# Nanobody design against a TfoX/Sxy family protein

The target is a TfoX/Sxy family protein from Alphaproteobacteria.

Target sequence: MSLQLARAQAEEIAERIAGLGPVAVTRFFSGAGLVLEGVQFAFVIAGSLYLKVDDETRPQFEAAGAAPFSYSGPKKQVVVTSYYETPASVLEEDDTLTAWAADAFGAARRTQAKKPKRARKPKAAKSS

Starting nanobody, numbered sequentially like the target: EVQLVESGGGLVQAGGSLRLSCVASGIDISDIWMAWYRQPPGNERDWVATIDSGSTYYADSVKGRFTVSRDNAKNTLYLQMNSLEPEDTATYYCWDFLNDIWGQGTLVTVSS

Predicted structure:
């Protein structure tokens, strides 16, 4: 039930922000991810849209009173500061939502470009 | 520093089984969401399985054949792969969502 709902919600968001480009919807844990050009910049879990942030974009979310994604782990609450809930006022207007989604895509791309050497995503390279 | 190290890959015949391991250091995996991905030769990385706090999820192509689990005492994530098919040939990676950290991968080759 919640997985089917999360996918439907993500598909609706992808349609609303289609001006950004061909956004794909993927499975992401108990919800759905939003991907553009092979880069995930958002997800929907439990009815909320979360947008990727980095140090450049986080202040605008905090100024709007948005909270980071969090969940209860077995021992403690886990807070994922790389994704923030989308403010309700942003969700109300497609042009505003598209602008914030573009910023999230930018944050996701900048984060990917800063990957640590040891944990770097594999490219072609390791052919043996 | 958080590190993930995969192992257990190798050459196996179709119909066979392998268990992959992902040993974590610098983080307690009992509290975090983790996933397995795979990259077939010449293709993009595909999602395989996820484990969150209490649930596991699988790609349709591996359901019923693959099982993700973890051993918190060993701080290790596992992927049990049964009834392997040539289409399962790929480099397999584990992923830590919280820190956005990937392992270096372990190659699985399934021969017919």

All structures and binding changes here are computed predictions, not experimental observations.

## CDR1 and the surrounding loops

The first variant is D31V+W33M. In the binder's CDR1, Asp31 hydrogen-bonds to the target's Tyr71 and Lys75, while Trp33 lies against target Phe29, Ile45, Phe69 and Tyr71. With these replacements, the interface is predicted to become far weaker, and no reliable binding arrangement emerges. Losing a broad ring among hydrophobic residues is a plausible cause, but the two changes cannot be separated. The starting design remains the template, the best design so far on which each variant is built.

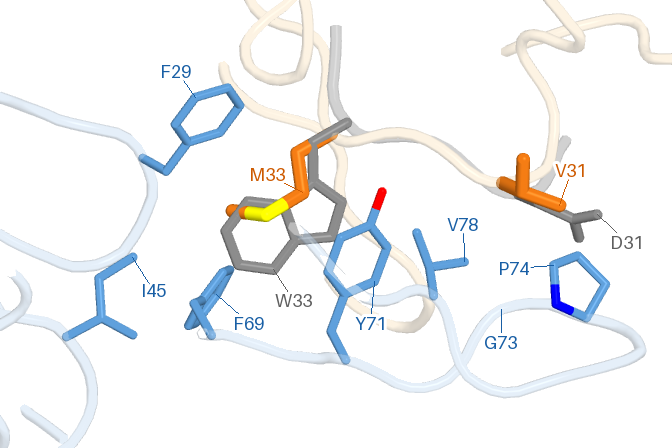
W33M and D31V near target Phe29, Ile45, Phe69, Tyr71 and Pro74, with old side chains gray, new ones orange and target residues blue. These views use one predicted model apiece and draw its polar contacts as dashes; only those that persist from model to model count as bonds in the text.

D28N+L98T replaces Asp28 in CDR1, which forms a salt bridge with target Lys75, and Leu98 in CDR3, which rests on target Val78 and Val80. For this variant, predicted binding strength stays about the same. Asn28 has no lasting contact, while Thr98 keeps Val78 and hydrogen-bonds to target Tyr71. The binder shifts, losing Asp31's contacts but bringing its Trp102 against target Lys115. Gains may offset losses, and the template is unchanged.

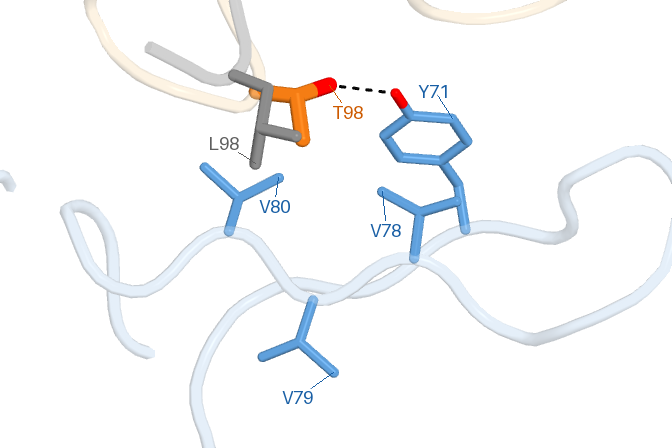
L98T beside target Tyr71, Val78, Val79 and Val80.

D28Y+Y57D+F97W changes all three binding loops. Besides the Asp28 salt bridge, it replaces Tyr57 in CDR2, which covers target Arg27, Phe29 and Ser30, and Phe97 in CDR3, which nestles among target Phe28, Phe29, Phe43, Phe69, Val80 and Tyr83. The variant looks like a far worse binder in the model, which cannot place it with confidence. Tryptophan may overfill the site at 97, or aspartate may be a poor neighbor for target Phe29, but neither is tested alone.

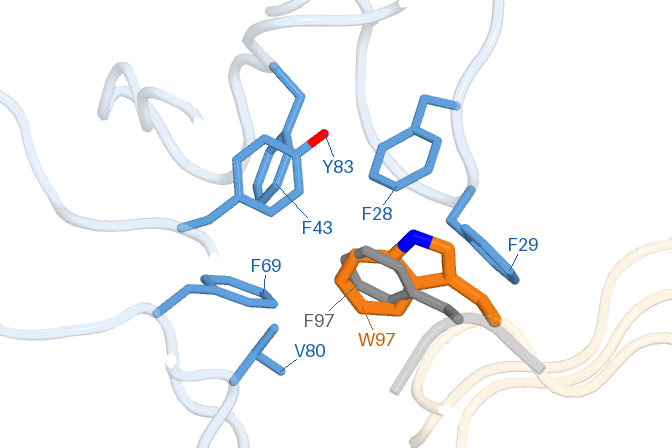
F97W among target Phe28, Phe29, Phe43, Phe69, Val80 and Tyr83.

D31M+W33A+Y57D replaces the hydrogen-bonding Asp31 and the two binder rings, Trp33 and Tyr57, that share target Phe29. The interface is expected to become much weaker. No dependable complex is modelled, perhaps because so much aromatic surface disappears at once.

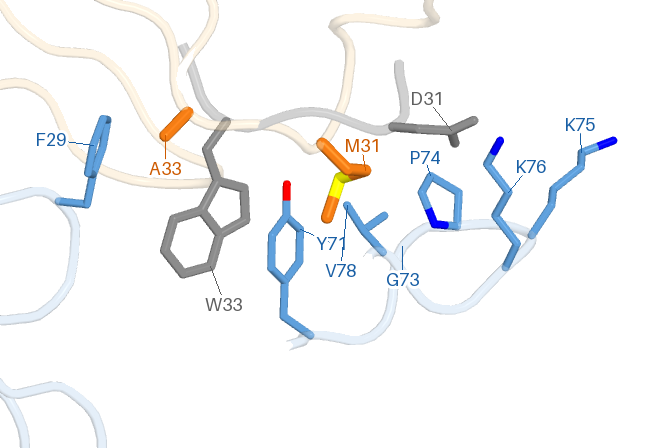
D31M and W33A with target Phe29, Tyr71, Pro74, Lys75 and Val78.

I32F enlarges a CDR1 residue that only grazes target Tyr71. Computed binding strength holds roughly steady. The new ring reaches target Val78, but that contact apparently adds little, and the template keeps Ile32.

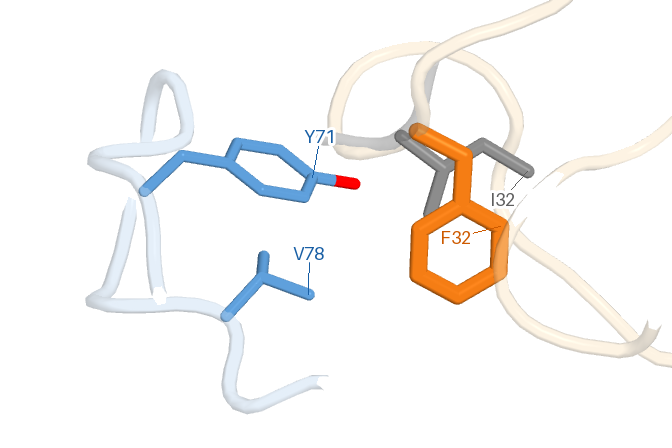
I32F next to target Tyr71 and Val78.

W33S changes only the tryptophan that spans target Phe29, Ile45, Phe69 and Tyr71. This variant is predicted to be a far worse binder than the template, with no trustworthy placement on the target. Serine probably leaves that hydrophobic patch uncovered, and the loss of Trp33 could likewise account for both earlier variants that lacked it.

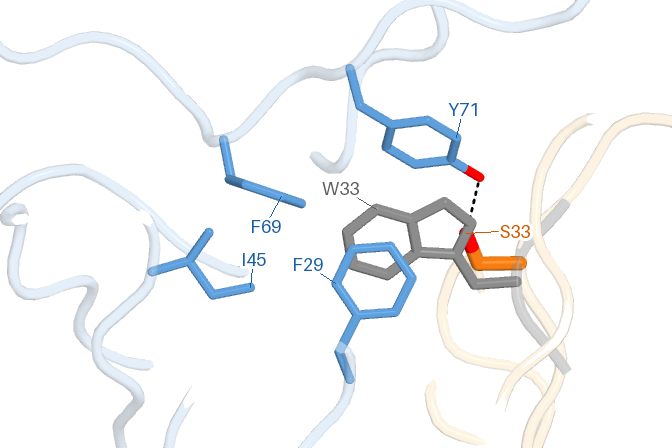
W33S facing target Phe29, Ile45, Phe69 and Tyr71.

W33F+Y57L+Y58L puts a smaller ring on the same patch and replaces two CDR2 tyrosines: Tyr57, over target Arg27, Phe29 and Ser30, and Tyr58, which just brushes Arg27. The modelled interface becomes far weaker, and the binder's position is uncertain. All three replacements are hydrophobic, which suggests that size and shape matter too. The starting design is still the template.

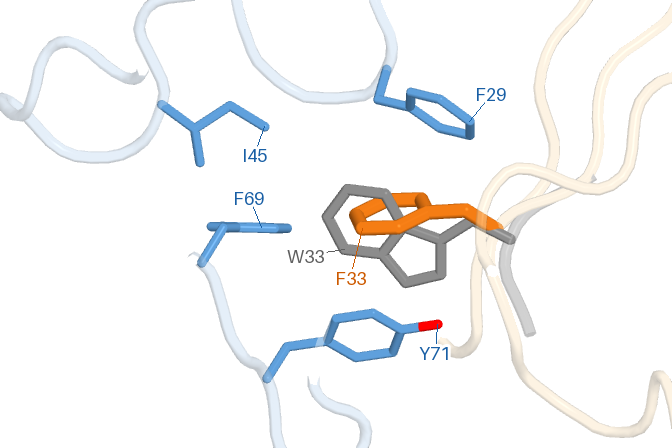
W33F with target Phe29, Ile45, Phe69 and Tyr71.

## The target's Pro74 loop and Lys115

S30L+I32F alters two CDR1 residues in faint contact with the target, Ser30 with Pro74 and Lys75, and Ile32 with Tyr71. For this variant, predicted binding strength grows. Leu30 settles against the proline and lysine, both of which offer nonpolar surface, and Phe32 again meets target Val78. Since I32F alone changed little, the leucine likely supplies the gain, though it may need the phenylalanine beside it. Both enter the template.

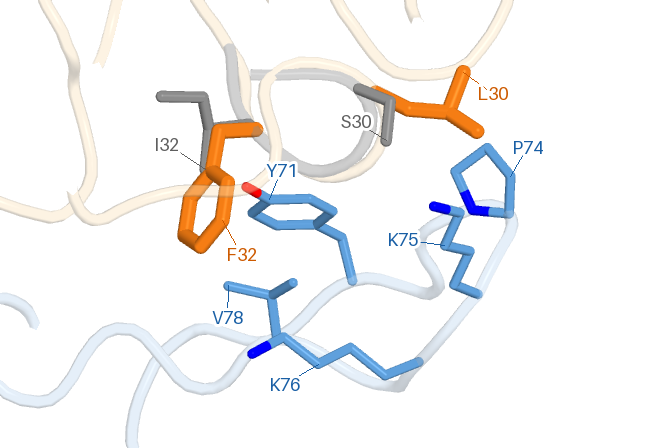
S30L and I32F near target Tyr71, Pro74, Lys75, Lys76 and Val78.

D100I replaces a CDR3 aspartate that holds target Lys115 through a salt bridge and a backbone hydrogen bond. The variant looks like a much worse binder in the prediction, which yields no credible complex. Isoleucine cannot pair with a positive charge and presumably suits this lysine-rich spot poorly. Asp100 stays.

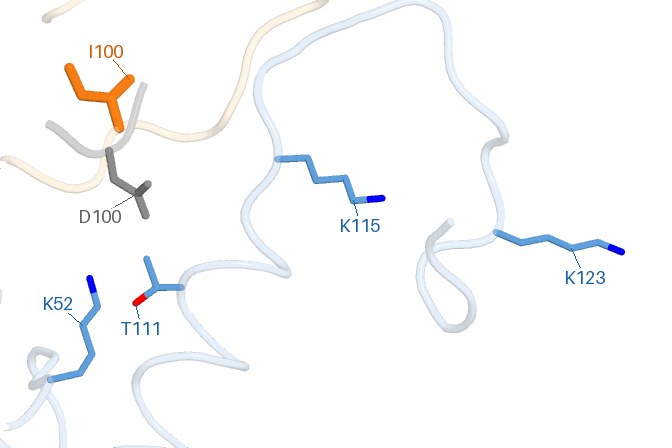
D100I near target Lys52, Thr111, Lys115 and Lys123.

## CDR2 and the target's Arg27 to Ser30 stretch

T50Y enlarges a CDR2 residue whose only target contact is Phe29. With it, the interface is predicted to become far stronger. Tyr50 stretches across target Arg27, Phe28 and Phe29 and hydrogen-bonds to the Arg27 backbone, although the binder's Asp31 loses its packing against target Lys75. The ring seems to fill space that threonine left empty, and it joins the template.

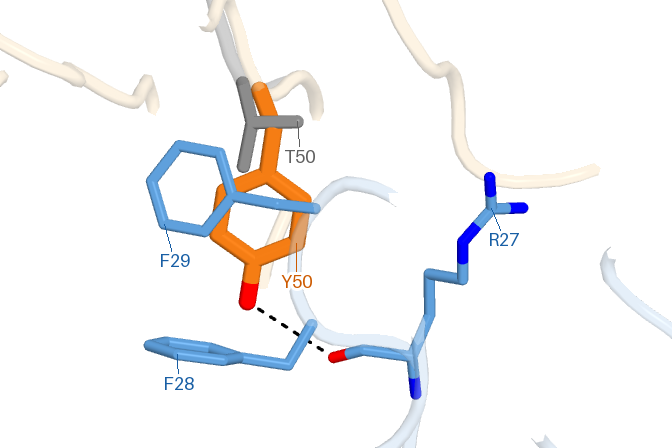
T50Y against target Arg27, Phe28 and Phe29.

Y57V+L98I replaces the tyrosine over target Arg27, Phe29 and Ser30 and the leucine on target Val78 and Val80. Expected binding strength shrinks. Val57 reaches only Arg27, whereas Ile98 keeps both valines and adds target Tyr71, and Asp31 regains its Lys75 packing. The lost coverage at 57 is the likelier cause, and neither replacement is kept.

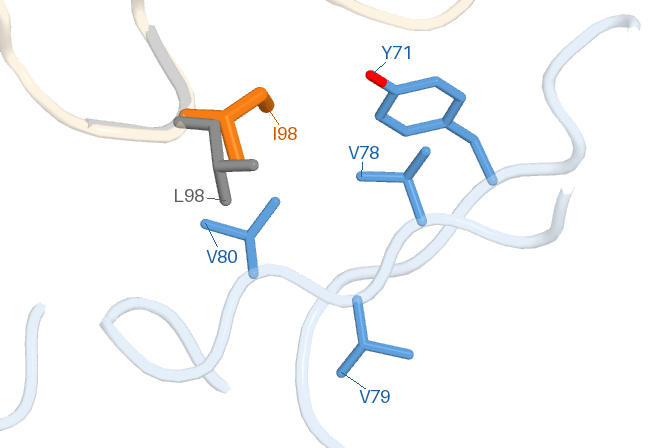
L98I beside target Tyr71, Val78, Val79 and Val80.

D28R+F32I+Y50M replaces Asp28, paired with target Lys75, Phe32, now only lightly against target Tyr71 and Val78, and Tyr50, which spans target Arg27 to Phe29. In the model, this binder looks neither better nor worse than the template. Arg28 finds no stable partner and Ile32 merely skims Tyr71. Met50 loses Arg27 and the hydrogen bond but still covers both phenylalanines, so that coverage may be what counts most at 50. The Asp28 salt bridge again appears dispensable. The template stays as it is.

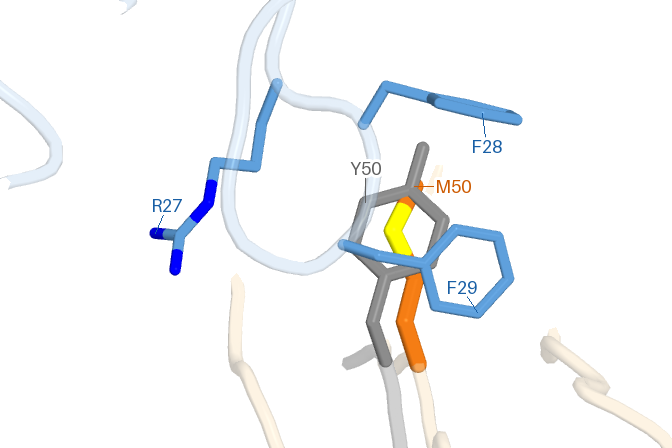
Y50M with target Arg27, Phe28 and Phe29.

Y57R changes only the tyrosine lying over target Arg27, Phe29 and Ser30. The computed interface becomes weaker. Arg57 hydrogen-bonds to the Phe29 backbone, and Asp31 recovers its packing on target Lys75, but the ring's contacts with Phe29 and Ser30 are gone and a positive charge now sits close to target Arg27. Repulsion and lost packing probably both contribute, so Tyr57 is retained.

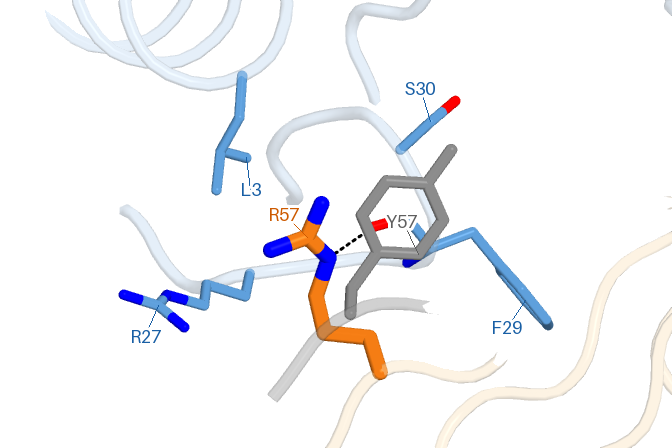
Y57R near target Leu3, Arg27, Phe29 and Ser30.

## The target's loops around Ser30 and Tyr71

D31E+D52E+L98A lengthens two acidic side chains and trims a leucine. In the template, Asp31 contacts target Tyr71 and Pro74, Asp52 in CDR2 hardly reaches target Phe29 and Ser30, and Leu98 sits on target Val78 and Val80. Predicted binding strength increases.

Glu31 runs along target Gly73 to Lys76, hydrogen-bonding to the backbones of Lys75 and Lys76. Glu52 lies against target Phe29 and Ser30 and hydrogen-bonds to both the backbone and side chain of that serine. The binder's Phe32 picks up target Lys76, while Ala98 keeps only glancing contacts. An extra methylene plausibly brings each carboxylate within reach of its partners, though no single replacement can take the credit. All three enter the template.

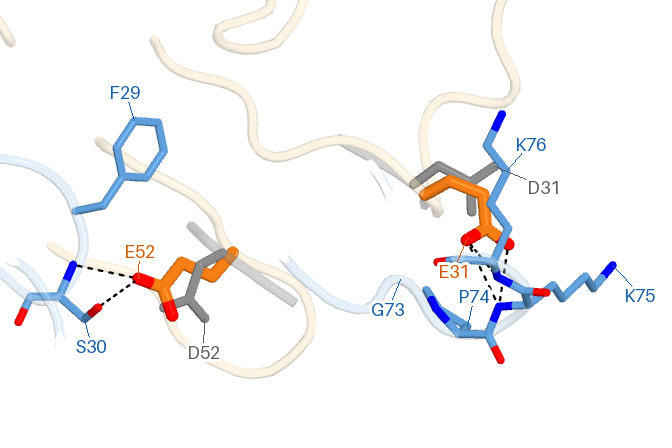
D31E and D52E with target Phe29, Ser30 and Gly73 to Lys76.

W33F now comes alone, replacing the tryptophan on target Phe29, Ile45, Phe69 and Tyr71. The variant is expected to be a worse binder than the template. Phe33 keeps the three aromatic partners and the backbone hydrogen bond to Tyr71 but no longer reaches Ile45, so the larger ring appears to fill the site better. The drop is milder than with W33F+Y57L+Y58L, perhaps because the tyrosines remain or because the template has improved. Trp33 stays.

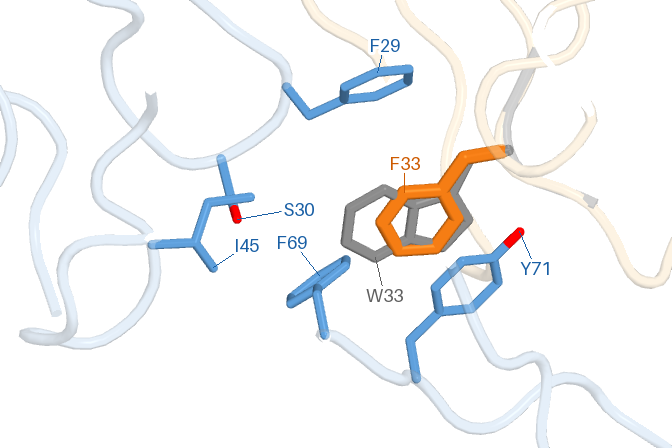
W33F among target Phe29, Ser30, Ile45, Phe69 and Tyr71.

## Around the binder's position 50

Y50T restores the original threonine in place of the tyrosine covering target Arg27, Phe28 and Phe29. The interface is predicted to become weaker. Thr50 touches only Phe29, and a new contact between the binder's Tyr57 and target Leu3 does not make up for it. Tyr50 thus seems to matter even with the glutamates present, and it is kept.

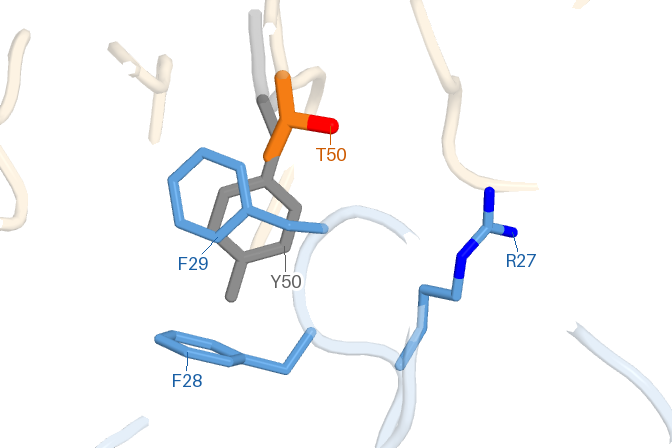
Y50T beside target Arg27, Phe28 and Phe29.

A35I+Y50H enlarges Ala35 in CDR1, which scarcely meets target Phe29, and replaces Tyr50 with its hydrogen bond to the target's Arg27 backbone. Modelled binding strength falls. Ile35 contacts target Phe28 and Phe29, and His50 still spans Arg27 to Phe29, hydrogen-bonding to the Phe29 backbone instead. Elsewhere, the binder's Trp95 loses Phe29 and its Ser53 loses a hydrogen bond to target Ser72. Isoleucine may crowd the site, or histidine may be too polar for it. Neither is adopted.

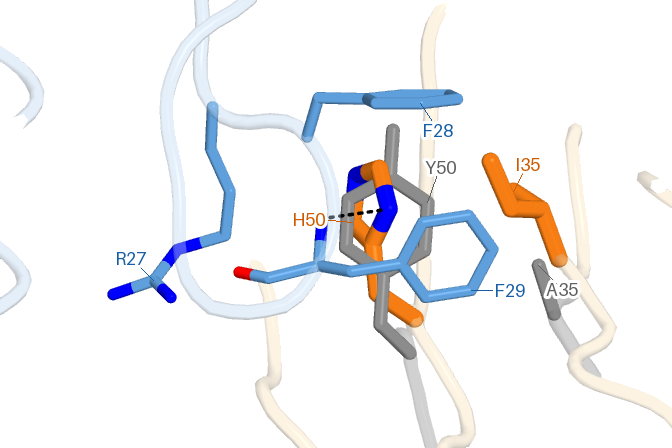
Y50H and A35I with target Arg27, Phe28 and Phe29.

Y50T+Y57N removes both tyrosines that cover the target from Arg27 to Ser30. In the prediction, this looks like a worse binder than the template. Thr50 keeps only Phe29, Asn57 makes just slight contacts, and the binder's Lys63 comes near the like-charged target Arg27. Y50T alone is already unfavorable, so the asparagine's share is unclear.

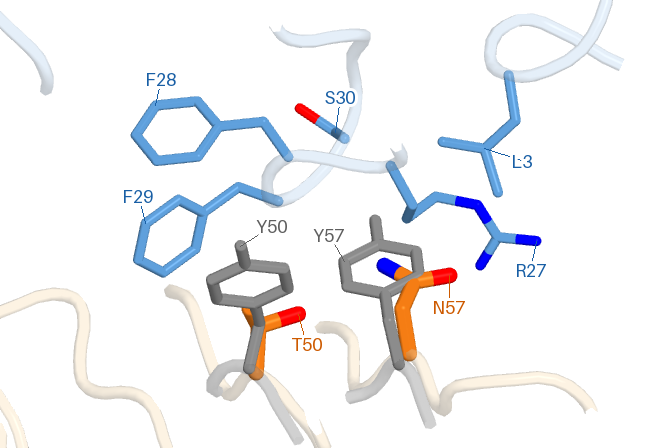
Y57N and Y50T near target Leu3, Arg27, Phe28, Phe29 and Ser30.

## What the target wants from a binder

The best design is S30L+D31E+I32F+T50Y+D52E+L98A. It is predicted to bind far better than the starting nanobody, with a confidently modelled interface.

Final sequence: EVQLVESGGGLVQAGGSLRLSCVASGIDILEFWMAWYRQPPGNERDWVAYIESGSTYYADSVKGRFTVSRDNAKNTLYLQMNSLEPEDTATYYCWDFANDIWGQGTLVTVSS

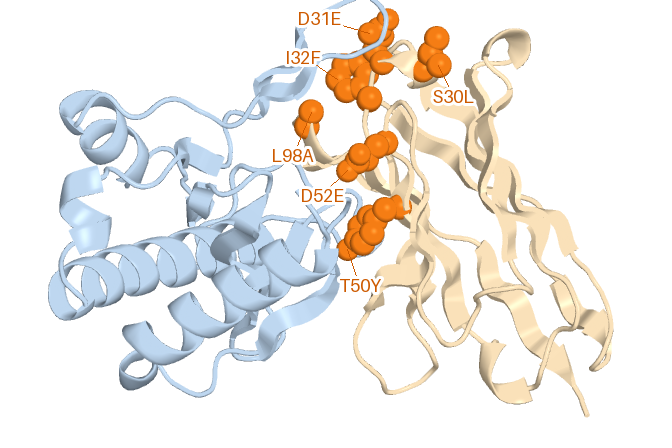
The final complex, with the target pale blue, the binder pale orange and side chains that differ from the start as orange spheres.

The predictions favor large hydrophobic side chains around the target's Phe28, Phe29, Phe69 and Tyr71. Binder position 33 prefers tryptophan, which also reaches target Ile45. Position 50 wants enough length to cover target Phe28 and Phe29: tyrosine does this well, and methionine was tolerated in one combination. Tyr57 covers the adjoining Arg27 and Ser30. Trp95 and Phe97 complete the cluster, though neither was varied alone.

Around that core, the predictions favor aspartate at 100, facing target Lys52 and Lys115. As parts of combinations, they also favor leucine at 30 against target Pro74 and glutamates at 31 and 52 that reach hydrogen-bond partners in the target's loops. Positions 28, 32 and 98 appear more forgiving.

They argue against shrinking Trp33, returning to threonine at 50, trading Tyr57 for a small residue or a positive charge beside target Arg27, and replacing Asp100 with a hydrophobic side chain.